# A nanobody against serine O-acetyltransferase

The target was a serine O-acetyltransferase from the Terrabacteria group, an enzyme of cysteine biosynthesis. The site was a patch of loops, and the binder a 112-residue nanobody. All structures and binding effects here were computed, not measured.

Target sequence: MDKKTLKEVLAMERKLYGVGRTSDYVKKKVLLDHDYLLYNYMKQLRKVEYYCDKNKLLFEFYQRRKNKLGAKLGITIWHNCTAEGLRIWHYGSVVVNGHAKVGKNCQLHGENCIGNKGSFDQAAPVIGDNVDIGIGAKVIGDIYIANNVKIGANAVVTKSCYKEGATLVGIPAREI

Starting nanobody: EVQLVESGGGLVQAGGSLRLSCVASGITGILTHWAWYRQPPGNERDWVATIHGSLIEYADSVKGRFTVSRDNAKNTLYLQMNSLEPEDTATYYCWDIRLIIWGQGTLVTVSS

This is the structural model for those sequences.
Amino acid sequence: MDKKTLKEVLAMERKLYGVGRTSDYVKKKVLLDHDYLLYNYMKQLRKVEYYCDKNKLLFEFYQRRKNKLGAKLGITIWHNCTAEGLRIWHYGSVVVNGHAKVGKNCQLHGENCIGNKGSFDQAAPVIGDNVDIGIGAKVIGDIYIANNVKIGANAVVTKSCYKEGATLVGIPAREI
Amino acid sequence: EVQLVESGGGLVQAGGSLRLSCVASGITGILTHWAWYRQPPGNERDWVATIHGSLIEYADSVKGRFTVSRDNAKNTLYLQMNSLEPEDTATYYCWDIRLIIWGQGTLVTVSS
Repeated sequence: MDKKTLKEVLAMERKLYGVGRTSDYVKKKVLLDHDYLLYNYMKQLRKVEYYCDKNKLLFEFYQRRKNKLGAKLGITIWHNCTAEGLRIWHYGSVVVNGHAKVGKNCQLHGENCIGNKGSFDQAAPVIGDNVDIGIGAKVIGDIYIANNVKIGANAVVTKSCYKEGATLVGIPAREI
Repeated sequence: EVQLVESGGGLVQAGGSLRLSCVASGITGILTHWAWYRQPPGNERDWVATIHGSLIEYADSVKGRFTVSRDNAKNTLYLQMNSLEPEDTATYYCWDIRLIIWGQGTLVTVSS
């Protein structure tokens, strides 16, 4: 990721979180609004991703900031696991494993886990673009989720879905 | 740098057979999640088949006609296509799910 790309991602995500205008950003920052806090988490995450191969001190600085805010929000997302345009709608427990891959413009509605089965191979889900992950949903294991899939609230997805645009619901999740 | 290279495409008559190959290079291990996709002319890319460890899954449109296999010593994924139909005409792509890399594609044309 170069500096131009970092600036573009931060600007796009700022708009995505409803804090694109300076007046909205400042007002929501003063009020500690949830959209400001979630964008601020994403900002730290993207800064970590930028500096991780460029500057050890700045990497550690932003990593500490990300971890501090993450502890408050219940969010644990490793760097280099999520493409641009990730929209987290609600804080609370949100976990994305370090071996997961999450495509562009995905949505996490809160209380989500994208993780491995705890095996030593550490394989975690590969999620395509534009996947909408409902509140409370879990995506677990060495599995693939195709582009444009919608995952219902509280669904537990443990099998791959190769059909773009499918809707998955239930425990365990099934296509409907 | 990891690369996937497809080969074996060509022109074939309906009812005929082709075997596609996908060779992986630049890897340090065995690829465990491989897939075949195809893109018909002017259409969206369709999933064809996946091999994941010992699990093999097929799209309904190709079940019973297509067979996926692999040779780990050669880092090669195969797609045996039998009883080909004109609707099987497409550019066929090999894809590694974990690495999120595509090959360049190989064209299959099935004439009536």

Residues were numbered sequentially along each chain, not by an antibody scheme. In the starting nanobody's CDR3, Trp95 and Ile97 rested on target Tyr144, while Ile97 and Ile100 covered target Val126, with Ile100 also reaching target Lys101. Binder Arg98 and His52 engaged target Asp142, and binder Trp47 and Thr50 lay against target Tyr162. Each mutant was compared with the working design, the best up to that point.

## 1. Lysine in place of Arg98

Lysine at this CDR3 position left predicted affinity about as it was, and was not kept. It preserved the salt bridge to target Asp142 but lost arginine's hydrogen bonds to the backbone of target His99 and Ala124. Perhaps in compensation, binder Tyr37 and Ile97 gained contacts with target Tyr162, and binder Glu44 no longer sat near the like-charged target Glu164.

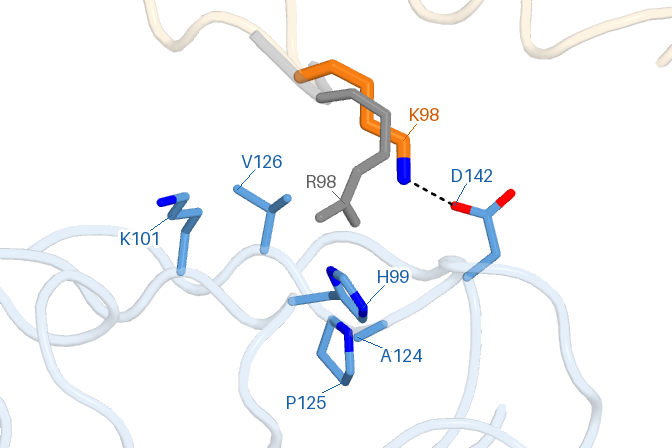
Lysine (orange) in place of Arg98 (gray), with target His99, Lys101, Ala124, Pro125, Val126 and Asp142 in blue. Only one of the repeated predictions is pictured each time, with dashes for its possible hydrogen bonds; the text counts only contacts that most of the models share.

## 2. Aspartate in place of Thr50

With aspartate swapped into CDR2, the nanobody ended up a weaker predicted binder. Threonine had packed against target Tyr162, whereas the mutant could not be placed reliably. A carboxylate may have been costly to desolvate beside that ring.

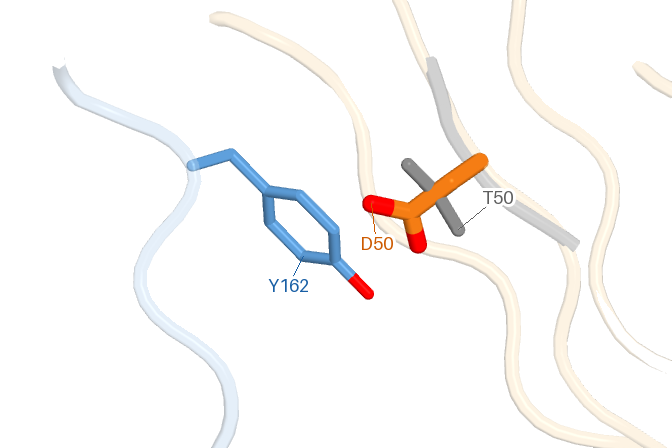
Aspartate in place of Thr50, overlaid on the earlier pose, beside target Tyr162.

## 3. Phenylalanine in place of Thr50

The phenylalanine form performed worse than the working design in the prediction, and had no dependable binding mode. Although aromatic rings can stack, this one may have been too large for threonine's space against target Tyr162.

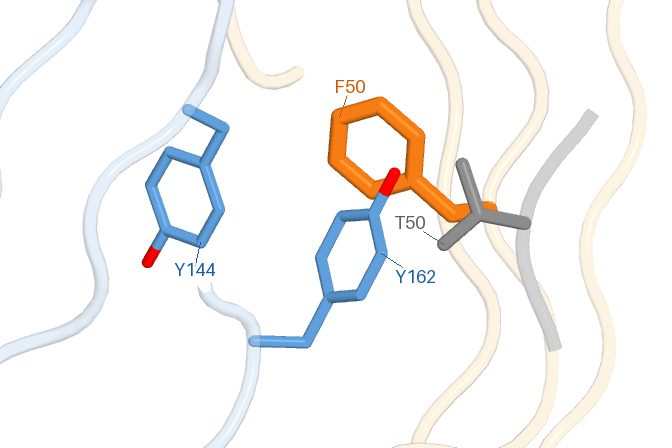
Phenylalanine in place of Thr50, with target Tyr144 and Tyr162.

## 4. Methionine in place of Arg98

Carrying methionine here, the nanobody was impaired in modelled binding, and its position became uncertain. Methionine is long and flexible, but could supply neither arginine's charge for target Asp142 nor its hydrogen bonds to the target backbone.

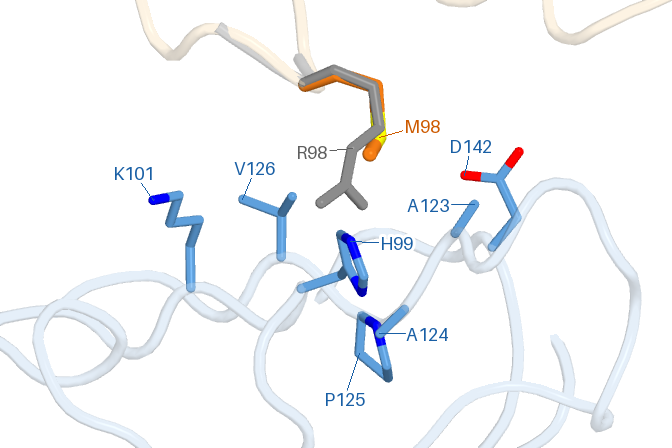
Methionine in place of Arg98, overlaid on the earlier pose, near target His99, Ala124 and Asp142.

## 5. Isoleucine in place of Thr50

With isoleucine at position 50, the complex was expected to form less readily. No convincing arrangement emerged to replace threonine's contact with target Tyr162. Isoleucine kept the β-branch, so added bulk or the missing hydroxyl may have been responsible.

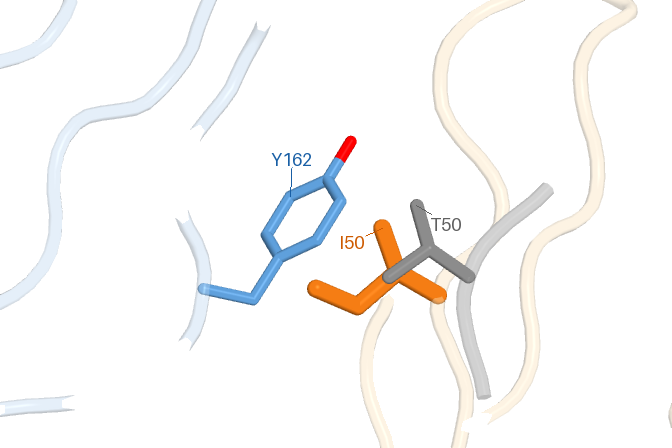
Isoleucine in place of Thr50, beside target Tyr162.

## 6. Valine in place of Ile100

The change to valine in CDR3 hurt predicted binding. Isoleucine had touched both Lys101 and Val126 of the target. A side chain one carbon shorter might not span them, though the mutant's model was too uncertain to show this.

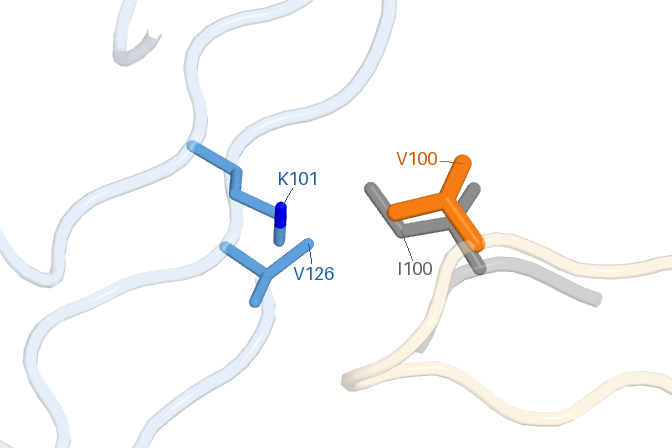
Valine in place of Ile100, with target Lys101 and Val126.

## 7. Proline in place of Arg98

Proline at position 98 weakened computed affinity and left the docking unresolved. It could not reproduce arginine's salt bridge or hydrogen bonds, and its ring may also have constrained CDR3 unfavorably.

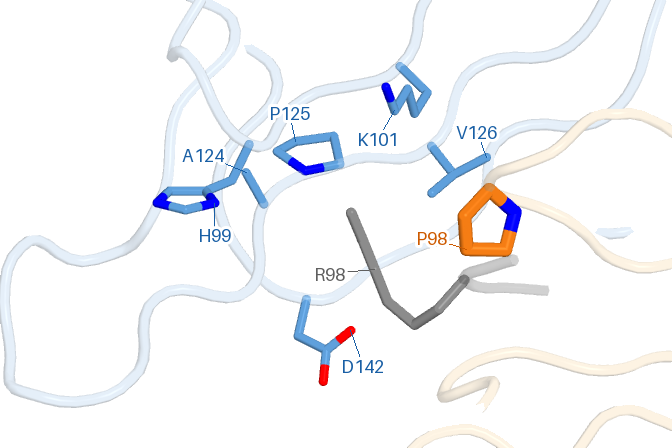
Proline in place of Arg98, near target His99, Ala124 and Asp142.

## 8. Leucine in place of Arg98

Putting leucine here made a weaker predicted binder, again without a trustworthy pose. Of the replacements for arginine, only lysine had held its own, which suggested that a positive charge facing target Asp142 mattered.

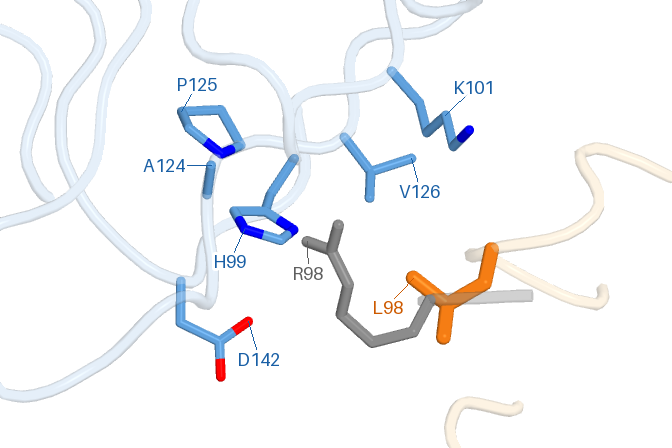
Leucine in place of Arg98, near target His99, Ala124 and Asp142.

## 9. Asparagine in place of His33

The form with asparagine in CDR1 was predicted to perform worse than the working design. Histidine had only grazed target Asp142 and Ile143, and the mutant had no well-defined placement, so the contacts did not explain the loss.

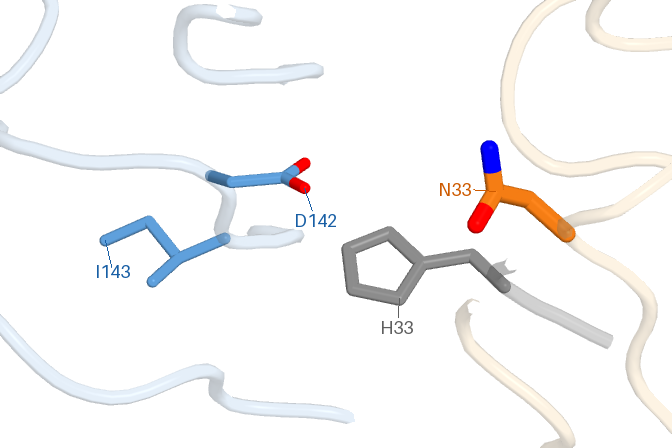
Asparagine in place of His33, with target Asp142 and Ile143.

## 10. Valine in place of Ile97

Carrying valine at position 97, the nanobody was improved in predicted binding and became the working design. Valine sat against target Val126 and Tyr144, just as isoleucine had. The smaller side chain may have let CDR3 settle more comfortably, but the unchanged partners offered no clear explanation.

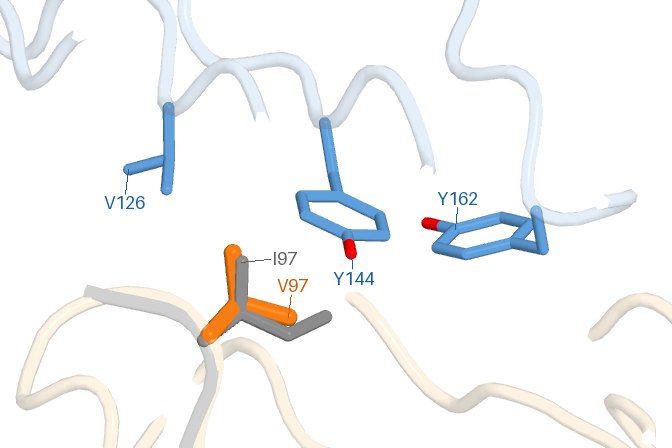
Valine in place of Ile97, with target Val126, Tyr144 and Tyr162.

## 11. Isoleucine in place of His52

With isoleucine at this CDR2 position, the complex was expected to form far less readily. Histidine had both leaned on target Asp142 and hydrogen-bonded to it, while the mutant could not be docked with confidence. The likely cost was leaving a carboxylate facing hydrocarbon instead of a polar partner.

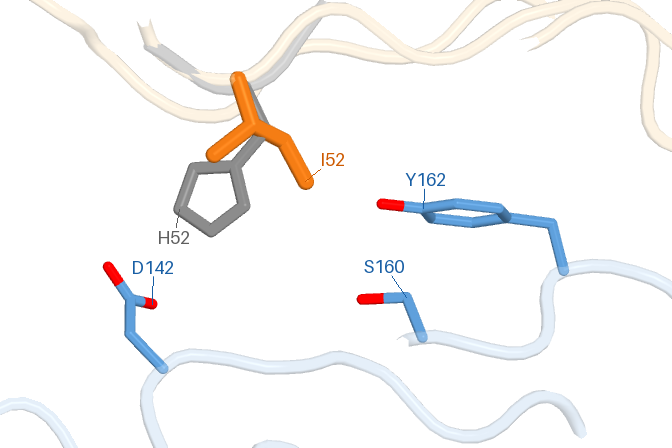
Isoleucine in place of His52, overlaid on the earlier pose, with target Asp142, Ser160 and Tyr162.

## 12. Valine in place of Thr50

The change to valine badly hurt modelled binding, and no reliable pose remained. Valine is nearly threonine's shape, with a methyl for the hydroxyl. That pointed to a role for the hydroxyl, even though threonine's only evident contact was packing against target Tyr162.

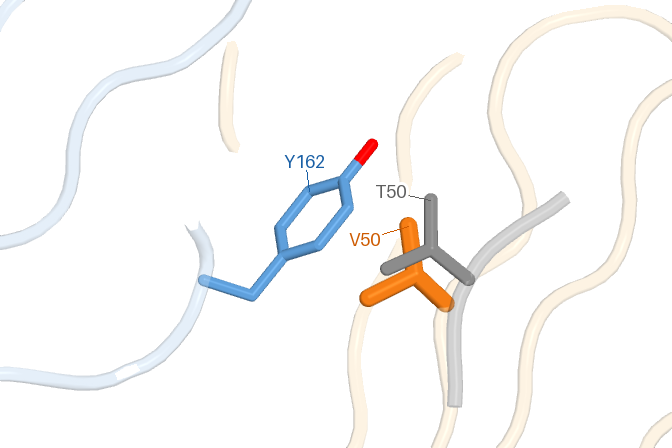
Valine in place of Thr50, beside target Tyr162.

## 13. Tyrosine in place of His33

Tyrosine at position 33 weakened predicted affinity. In the working design, histidine now hydrogen-bonded to target Tyr162. Tyrosine kept that bond, added one to target Ser160 and pressed against target Asp142, but binder Arg98 lost its bonds to the backbone of target His99 and Ala124. The local gains may have come at the expense of CDR3's fit.

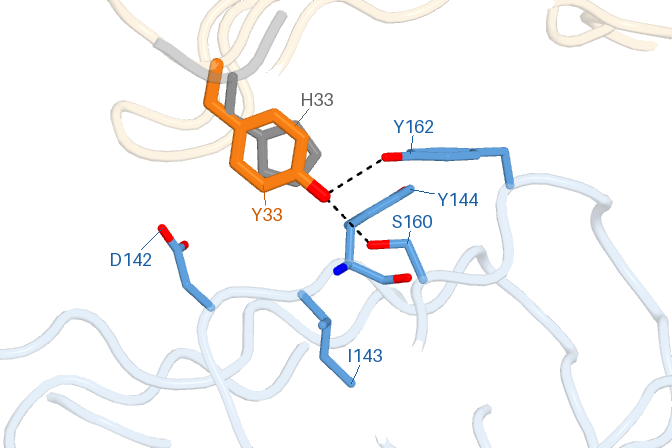
Tyrosine in place of His33, near target Asp142, Ser160 and Tyr162.

## 14. Lysine in place of Arg98

With lysine swapped in, this time beside Val97, the nanobody ended up a far stronger predicted binder, and the change was kept. In this background arginine had bonded to the backbone of target His99 and Ala124 and touched target Val126, but made no salt bridge to target Asp142. Lysine restored that bridge.

In the binder's framework, Tyr37 also gained a hydrogen bond to the backbone of target Tyr162, and Arg45 a salt bridge to target Glu164. The same change had been neutral beside Ile97, so its value apparently depended on its neighbor.

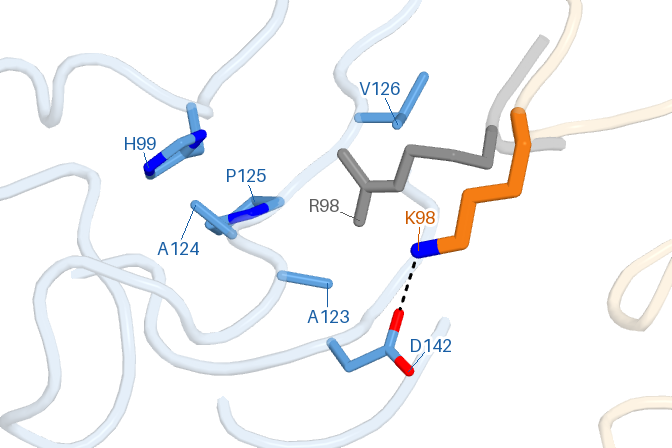
Lysine in place of Arg98, near target His99, Ala124, Val126 and Asp142.

## 15. Tyrosine in place of Val97

The tyrosine form performed far worse than the working design in the prediction, with no settled binding mode. Valine had fitted against target Val126 and Tyr144. Its advantage over both isoleucine and tyrosine suggested that room there was limited.

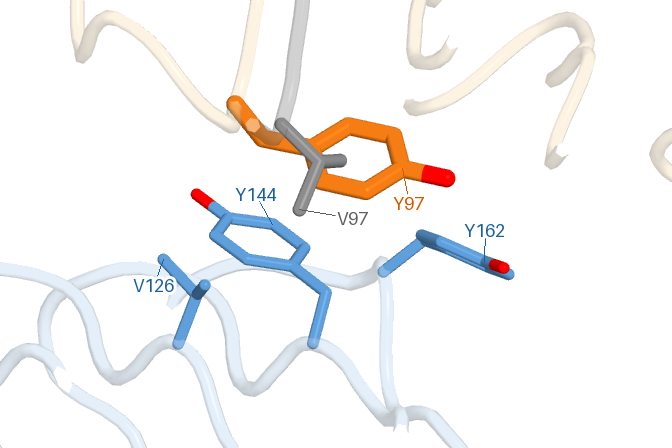
Tyrosine in place of Val97, with target Val126, Tyr144 and Tyr162.

## 16. Glutamine in place of Trp34

Carrying glutamine at this CDR1 position, the nanobody was improved in computed binding, and the change was carried forward. Neither residue made a persistent contact with the target, so any effect was presumably indirect, perhaps through the positioning of binder His33.

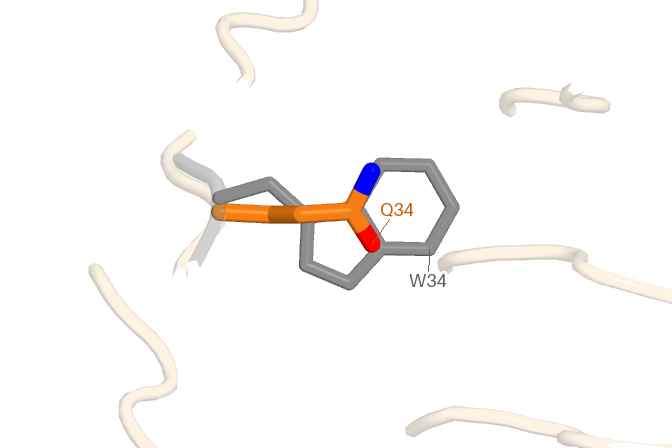
Glutamine in place of Trp34, with no target residue near enough to draw.

## 17. Proline in place of Leu31, aspartate in place of Thr32 and lysine in place of Leu55

With proline and aspartate in CDR1 and lysine in CDR2, the complex was expected to form more readily, and all three entered the working design. None of the old residues had consistently touched the target, nor did the new Pro31 or Lys55. Binder Asp32 lay near target Asp142, a pairing that would ordinarily repel. The contacts did not account for the gain, and no single change could be credited.

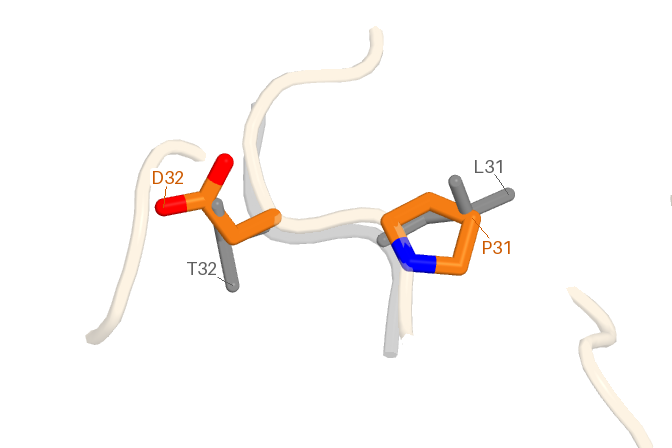
Aspartate in place of Thr32 and proline in place of Leu31, with no target residue near enough to draw.

## 18. Aspartate in place of Glu57

The change to aspartate in CDR2 was roughly neutral for predicted binding and was not kept. Glutamate had only brushed target Tyr162, and the shorter aspartate made no lasting contact, so that touch probably contributed little.

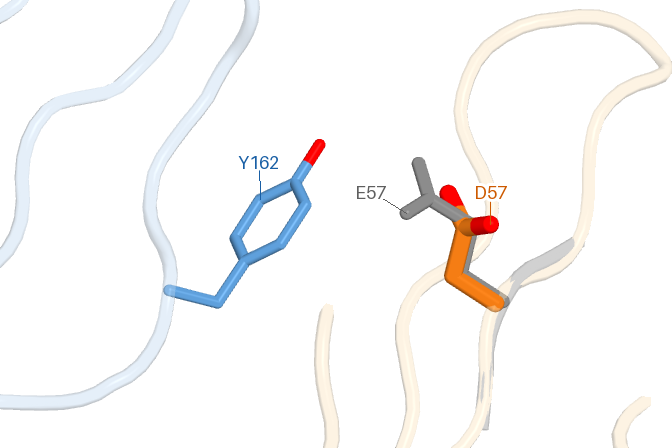
Aspartate in place of Glu57, with target Tyr162.

## The final design and what the target favored

The best design was mutant 17, which differed from the start by Pro31, Asp32, Gln34, Lys55, Val97 and Lys98. It was predicted to bind far better than the starting nanobody, with a confidently modelled interface.

Final sequence: EVQLVESGGGLVQAGGSLRLSCVASGITGIPDHQAWYRQPPGNERDWVATIHGSKIEYADSVKGRFTVSRDNAKNTLYLQMNSLEPEDTATYYCWDVKLIIWGQGTLVTVSS

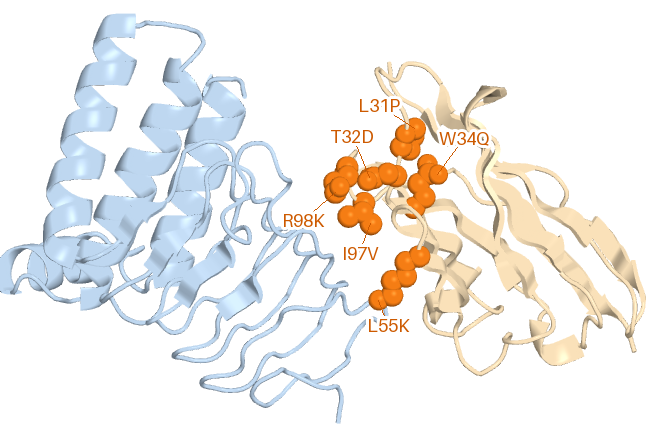
The final complex, with the target pale blue, the binder pale orange and the side chains that differ from the start as orange spheres.

The predictions favored polar and positive partners for target Asp142, namely a hydrogen-bonding histidine at binder position 52 and lysine at 98, provided valine occupied 97. The target surface formed by Tyr144, Val126 and Lys101 suited closely sized hydrophobic residues: Trp95, which also hydrogen-bonded to the tyrosine, the compact Val97 and the longer Ile100.

Around target Tyr162, the favored binder residues were His33 and the small, hydroxyl-bearing Thr50. Framework Tyr37 and Trp47 joined them, and binder Arg45 paired with target Glu164, although these three, like Trp95, were never varied.

The predictions argued against uncharged residues at binder position 98, a bulky ring at 97, shortening Ile100, or replacing His33, Thr50 or His52. Positions with little direct contact, chiefly in CDR1, offered more room for improvement.